Engineer: The target is a bacterial DUF1573 domain-containing protein: MHVKDVLPTGDYEGSLIVKTKHDKFDQLKIPVKLTIEPDVQPNPKMIFCNFTQEGTESKNFDVSLKSMSKLAFSIESVRIEPSSLGTVVALLGSEADTHSIKIVLTPPLGSETIFRGKVTVVTKHPYCSEVIIPVIGKVGTQ

The starting binder is a nanobody, numbered sequentially along its chain: QVQLQESGGGLVQAGGSLRLSCAASGSISSDDPMGWYRQAPGKQREFVAISGGGKKLYAGSVKGRFTISRDNAKNTVYLQMNSLEPEDTAVYYCNVWKYNREYWGQGTQVTVSA

The predicted pose of the binder on its target:
């Protein structure tokens, strides 16, 4: 079995066909199942946030980014979208197989009680150059 | 890569209950966020509930009436809907965040009559 650098993240099924010179077994078909996961994974995978009232407090969330293959990488940039949700603090340029970032969320203004956004971390990693951390939350007592 | 199949929708009288199921293909861990959204005719799709990493979040309009739960051995998320109101009438969609992507099911219709 041969894993290619270009395979996208996902689950794959296939077969290896091995040719032999044997009279009864001139081909062997070997079933293969393969899972390709992102090497850099966040923990937690999503930020859940509940504010009790608009515009009065920020909340901090720590997220670890870990190379599952223990490959050293660095963070090139971070952003949060929409930018009105808050800021992201990260040490850029340091090489390590594990990083910690801080996501600072500010209650969104307006009448909506549910909000969504995402944090994007761009890395210098040979095949896992982007990590996305979804954010969902609400404002209010419920 | 991940396929989602909702079931359990139908017609129910106000005050009744339904249990929606969403079965996922592939491997889903308890840390992978899975959730429910709904879309009523002429309205935008709206959040209902989400579960992941040992945490749950509900829209205010359903909190106390709806419960999200998971059976990780079956790769299935559930939405128990109690005390249904006509305003809960919608197509309910399951989703999951896996591998930096969001996957959606095709939806199941829930209709609540007065």
């Amino acid at each position: 079995m041969h894993v290619k650098d270009v395979l996208p993240t996902g689950d794959y099924e296939g077969s290896l066909i091995v040719k032999t010179k044997h009279d009864k077994f001139d081909q062997l078909k070997i079933p293969v199942k393969l899972t390709i996961e992102p090497d850099v994974q966040p923990n937690p995978k999503m930020i859940f946030c509940n504010f009790t009232q608009e515009g009065t407090e920020s909340k901090n969330f720590d997220v670890s980014l870990k190379s599952m293959s223990k490959l050293a990488f660095s963070i090139e940039s971070v952003r949060i979208e929409p930018s009105s949700l808050g800021t992201v603090v990260a040490l850029l340029g340091s090489e390590a197989d594990t990083h910690s970032i801080k996501i600072v969320l500010t209650p969104p203004l307006g009448s909506e009680t549910i909000f969504r956004g995402k944090v994007t971390v761009v890395t210098k990693h040979p095949y896992c150059s982007e990590v996305i951390i979804p954010v969902i939350g609400k404002v209010g007592t419920q | 890569q991940v396929q989602l199949q909702e079931s359990g929708g139908g017609l129910v009288q106000a005050g009744g209950s339904l249990r929606l199921s969403c079965a996922a293909s592939g491997s889903i861990s308890s840390d992978d966020p899975m959730g429910w959204y709904r879309q009523a005719p002429g309205k935008q799709r709206e959040f209902v509930a989400i579960s992941g990493g040992g945490k749950k979040l509900y829209a205010g309009s359903v909190k106390g009436r709806f419960t999200i739960s998971r059976d990780n051995a079956k790769n299935t998320v559930y939405l128990q809907m109690n005390s249904l109101e006509p305003e809960d009438t919608a197509v309910y969609y399951c989703n999951v965040w896996k591998y930096n992507r969001e996957y959606w099911g095709q939806g199941t219709q829930v209709t609540v009559s007065a």

How does it sit?

Analyst: Its CDR2 residues Ile50 and Leu57 cover a hydrophobic patch around the target's Phe48 and Ile136. In CDR3, Trp97 rests on the target's Pro134, and Tyr99 on Thr9, Gly10 and Pro38. Binder Asp32 and Glu102 form salt bridges with target Lys45 and Arg116, respectively. All structures and effects here come from prediction, without experimental confirmation. Each trial alters the best binder so far, called the reference.

Engineer: Would Ser51 to Phe with Leu57 to Asp make a stronger or weaker candidate?

Analyst: Far weaker, by prediction. Binder Ser51 only grazes target Phe48, while Leu57 lies against Phe48 and Ile136 through Lys138. No reliable pose emerges. Charge on that patch may be costly, but the replacements cannot be judged separately.

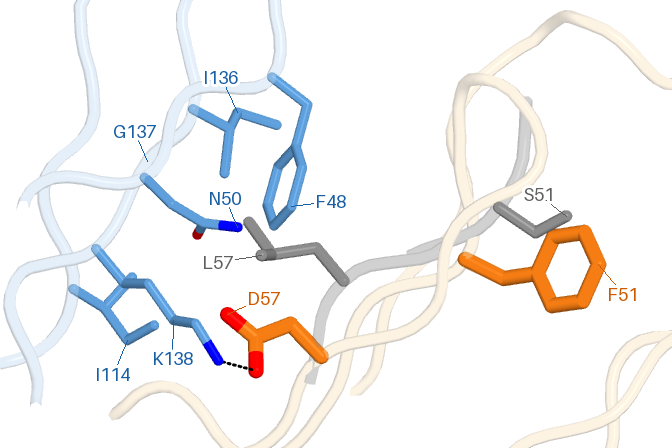
Leu57 to Asp and Ser51 to Phe near target Phe48 and Ile136, with old side chains gray, new ones orange and target residues blue. Each close-up shows one of several predicted models, with close polar atoms joined by dashes; the discussion ignores those that don't recur across predictions.

Engineer: Would Asp32 to Trp with Ile50 to Leu mature affinity?

Analyst: Predicted affinity stays about flat. Trp32 touches target Lys45 without the salt bridge, and Leu50 keeps target Ile136 but loses Met46 and Phe48. Binder Phe47 and Leu57 leave Ile136, while a new bridge from binder Lys98 to target Asp11 may compensate.

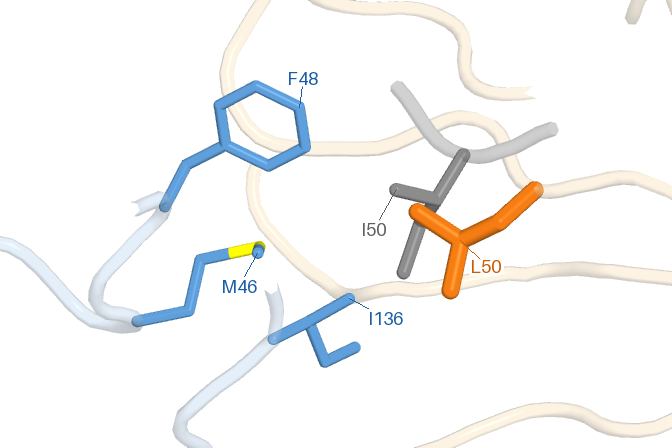
Ile50 to Leu beside target Met46, Phe48 and Ile136.

Engineer: Does Leu57 to Val outperform the reference?

Analyst: It underperforms in the prediction, with no dependable pose. Valine is still hydrophobic, but perhaps too short to span target Phe48 and Ile136 as leucine does.

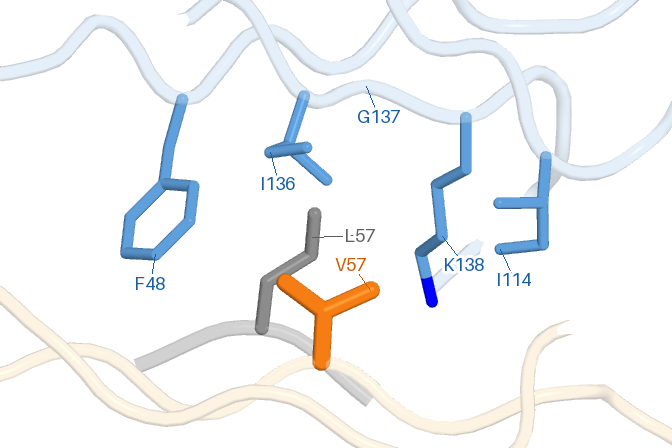
Leu57 to Val near target Phe48, Ile136 and Lys138.

Engineer: Is Tyr99 to Arg likely to hurt the interaction?

Analyst: Yes, it is predicted to hurt. Tyrosine's ring lies against target Thr9, Gly10 and Pro38, and the arginine variant has no trustworthy pose to explain the loss.

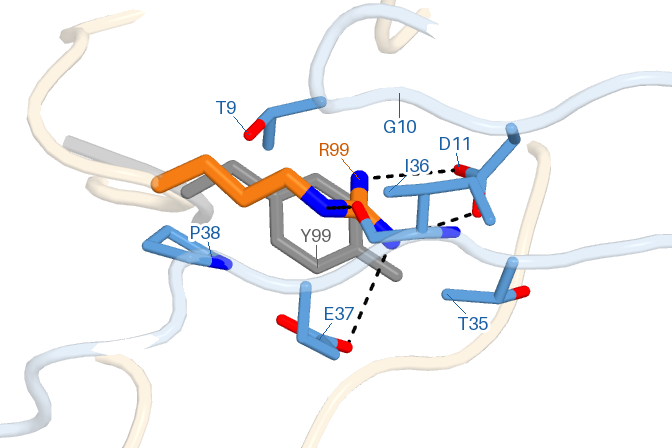
Tyr99 to Arg near target Thr9, Gly10 and Pro38.

Engineer: Is Ala59 to Val with Trp97 to Met stronger or weaker?

Analyst: Much weaker, as modelled, and the pose is uncertain. Ala59 in CDR2 only brushes target Ile114. Removing the ring that covers target Pro134 may matter, though either replacement could be responsible.

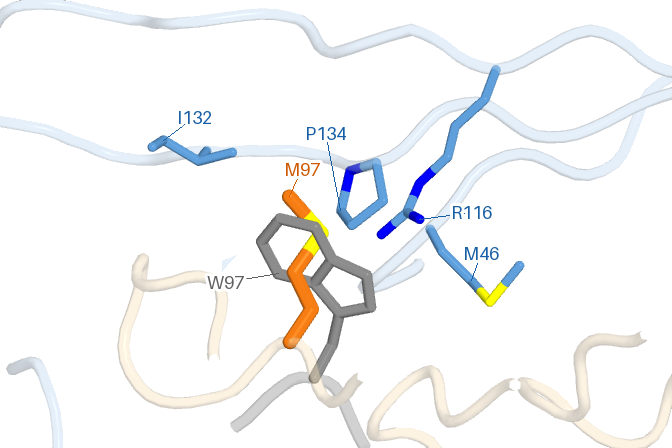
Trp97 to Met near target Ile132 and Pro134.

Engineer: Would Leu57 to Phe count as affinity-maturing?

Analyst: No, it erodes predicted affinity. The ring keeps target Ile136 and Gly137 but loses Phe48 and Lys138. Binder Phe47 also leaves Ile136, although Tyr99 gains target Thr35. A rigid ring seems to fit this patch poorly.

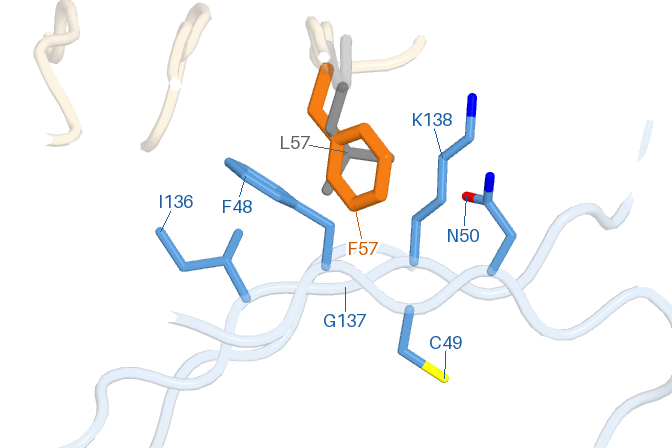
Leu57 to Phe near target Phe48, Ile136 and Gly137.

Engineer: Does Asp31 to Trp with Arg101 to Leu beat the reference?

Analyst: It is predicted to fall far short. Asp31 in CDR1 touches target Lys45, whereas Arg101 in CDR3 has no consistent partner. Both replacements remove charges, but without a credible pose the cause is unclear.

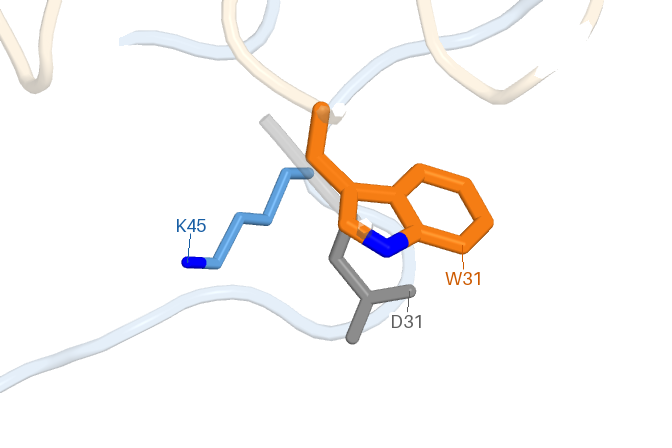
Asp31 to Trp beside target Lys45.

Engineer: Is Gly52 to Ser with Trp97 to Phe likely to hurt?

Analyst: No, it is expected to help, and both enter the reference. In CDR2, Ser52 meets target Met46 and Phe48, where glycine only skims Phe48. Phe97 keeps target Pro134 and adds Ile132. Both plausibly improve the fit, so neither takes sole credit.

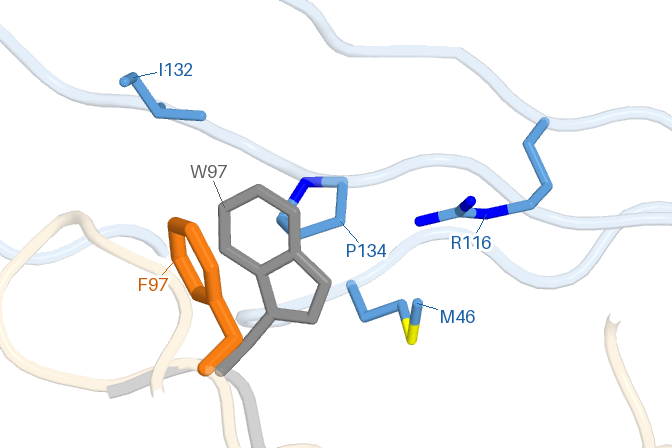
Trp97 to Phe beside target Ile132 and Pro134.

Engineer: On this reference, is Tyr99 to Arg stronger or weaker?

Analyst: Far weaker, the prediction says. Tyrosine here touches only target Thr9. Arginine adds Gly10 and Pro38, salt bridges to Asp11 and Glu37, and a hydrogen bond to Ile36's backbone. Binder Asn100 also gains packing on target Ile132. These gains leave the loss unexplained, so more contacts need not mean a better design.

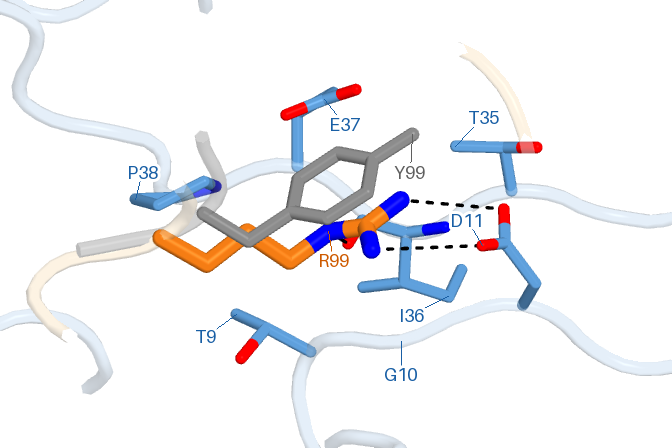
Tyr99 to Arg among target Asp11, Ile36 and Glu37.

Engineer: Would Lys55 to Leu together with Tyr99 to Arg mature affinity?

Analyst: No, computed affinity drops sharply. Lys55 in CDR2 normally leans on target Phe48, and Tyr99 on Thr9, but this variant has no convincing pose. Arginine alone does similar damage, so Leu55's effect is unknown.

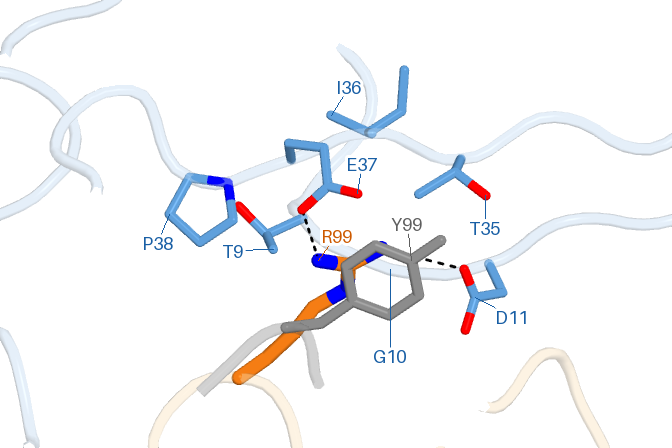
Tyr99 to Arg near target Thr9, Asp11 and Glu37.

Engineer: Does Tyr99 to Asn outperform the reference?

Analyst: They are predicted to perform alike, so tyrosine stays. Asparagine trades target Thr9 for Glu37 and Pro38, and binder Asn100 gains packing on target Ile132. The position apparently does not require a ring.

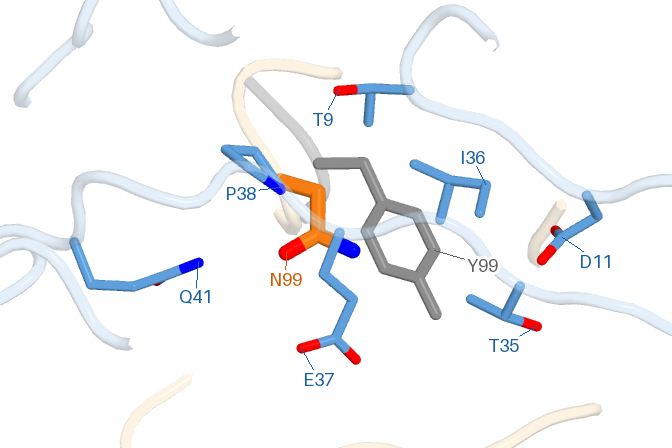
Tyr99 to Asn near target Thr9, Glu37 and Pro38.

Engineer: Is Ile50 to Leu alone likely to hurt?

Analyst: Yes, it likely weakens predicted binding. Both side chains touch target Met46, Phe48 and Ile136, so the contacts offer no explanation. The earlier, neutral trial had a different reference and a second replacement.

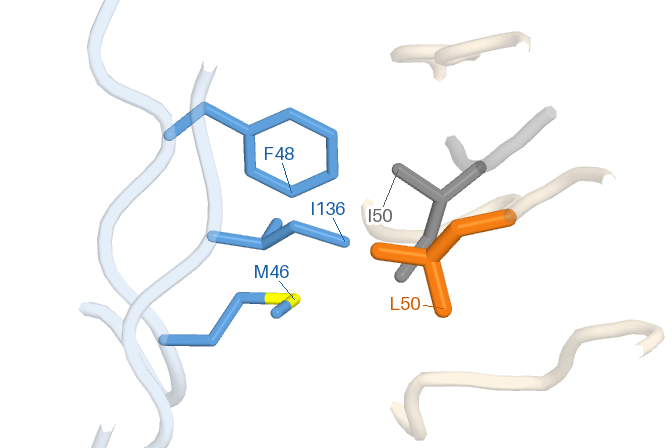
Ile50 to Leu against target Met46, Phe48 and Ile136.

Engineer: Would Phe97 to Tyr be stronger or weaker?

Analyst: Much weaker, in the model. Tyrosine keeps target Pro134 but loses Ile132, and binder Asn100 loses its hydrogen bond to Ile132's backbone. The added hydroxyl may be unwelcome on this nonpolar surface.

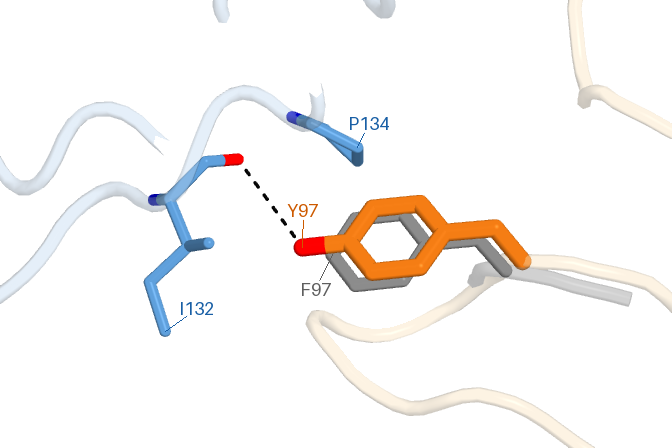
Phe97 to Tyr beside target Ile132 and Pro134.

Engineer: Would Leu57 to Asp by itself mature affinity?

Analyst: No, predicted affinity erodes badly. Aspartate keeps target Phe48 and bridges to Lys138, but abandons Ile136 and Gly137, and binder Lys55 leaves Phe48. Binder Asp31 gains a bridge to target Lys45, and Tyr58 a backbone hydrogen bond to Lys138. These polar gains apparently cannot repay the lost hydrophobic cover.

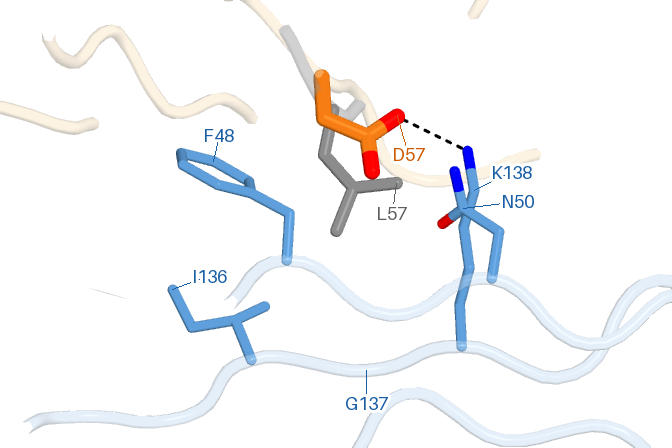
Leu57 to Asp near target Phe48, Ile136 and Lys138.

Engineer: Does Leu57 to Met outperform the reference?

Analyst: Yes, it is predicted to, and it joins the reference. Methionine touches the same target residues: Phe48, Ile136, Gly137 and Lys138. Its flexible, unbranched chain may follow the surface better, though the contacts cannot show that.

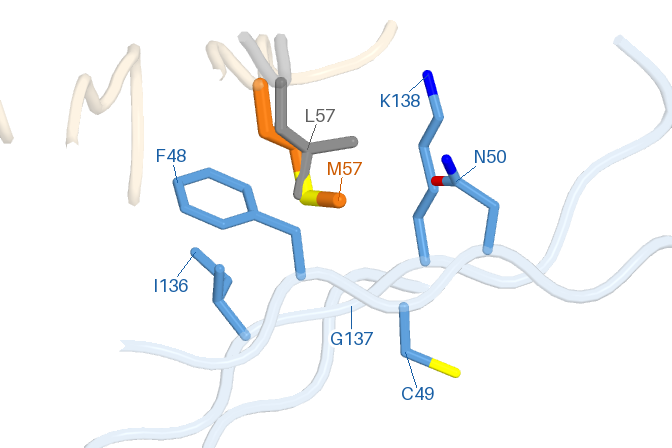
Leu57 to Met against target Phe48, Ile136, Gly137 and Lys138.

Engineer: Is Phe97 to Trp with Lys98 to Arg likely to hurt?

Analyst: Yes, modelled binding weakens. Tryptophan keeps target Ile132 and Pro134. Lys98, though near the target's like-charged Lys45, bridges to Glu37, whereas arginine only grazes Asp11, Thr35 and Glu37. Losing that bridge may contribute, but neither replacement is isolated.

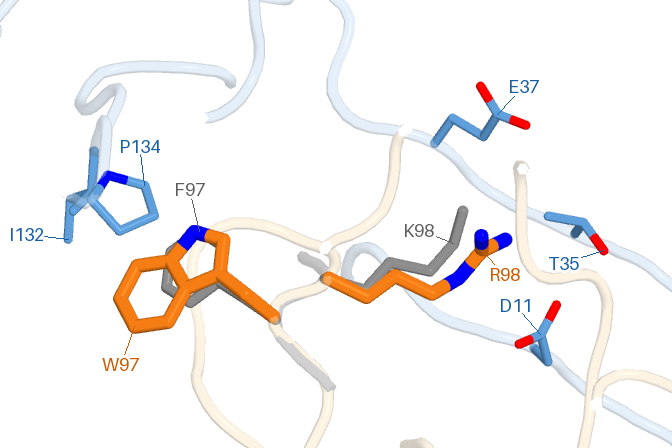
Phe97 to Trp and Lys98 to Arg near target Glu37, Ile132 and Pro134.

Engineer: Is Phe97 to Met stronger or weaker?

Analyst: Far weaker, by prediction. Methionine retains target Pro134 but loses Ile132. Binder Ser52 also leaves target Met46, and Met57 leaves Lys138, suggesting that the phenyl ring helps seat the wider interface.

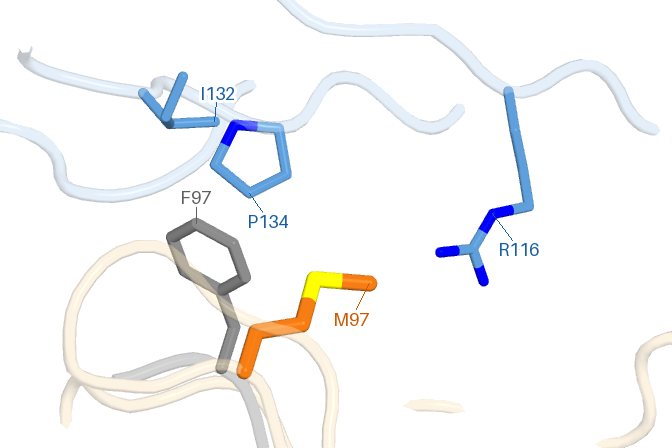
Phe97 to Met near target Arg116, Ile132 and Pro134.

Engineer: Which design is best overall?

Analyst: The one carrying Gly52 to Ser, Leu57 to Met and Trp97 to Phe: QVQLQESGGGLVQAGGSLRLSCAASGSISSDDPMGWYRQAPGKQREFVAISSGGKKMYAGSVKGRFTISRDNAKNTVYLQMNSLEPEDTAVYYCNVFKYNREYWGQGTQVTVSA

Its predicted binding is far better than the start's, with moderate confidence in the interface.

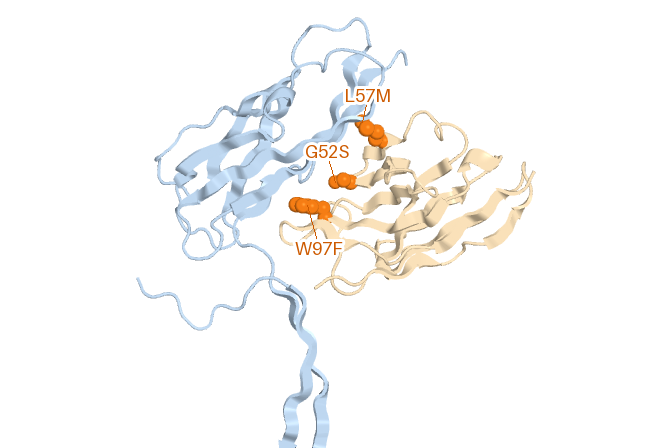
The final complex, with the target pale blue, the binder pale orange and side chains that differ from the start as orange spheres.

Engineer: What does this target want from a binder?

Analyst: The predictions favor hydrophobic cover in two places. Over target Met46, Phe48 and Ile136, they prefer binder Ile50 and a flexible, nonpolar residue at 57, with methionine ahead of leucine. Over target Ile132 and Pro134, they prefer Phe97, which arrives together with Ser52 on the first patch.

Around these, the best design pairs binder Asp32, Lys98 and Glu102 with target Lys45, Glu37 and Arg116, respectively, and binder Asn100 hydrogen bonds to the target's backbone. Binder position 99 accepts tyrosine or asparagine. The predictions disfavor valine, phenylalanine or aspartate at 57, tyrosine or methionine at 97, leucine alone at 50, and arginine at 99, even when it forms new salt bridges.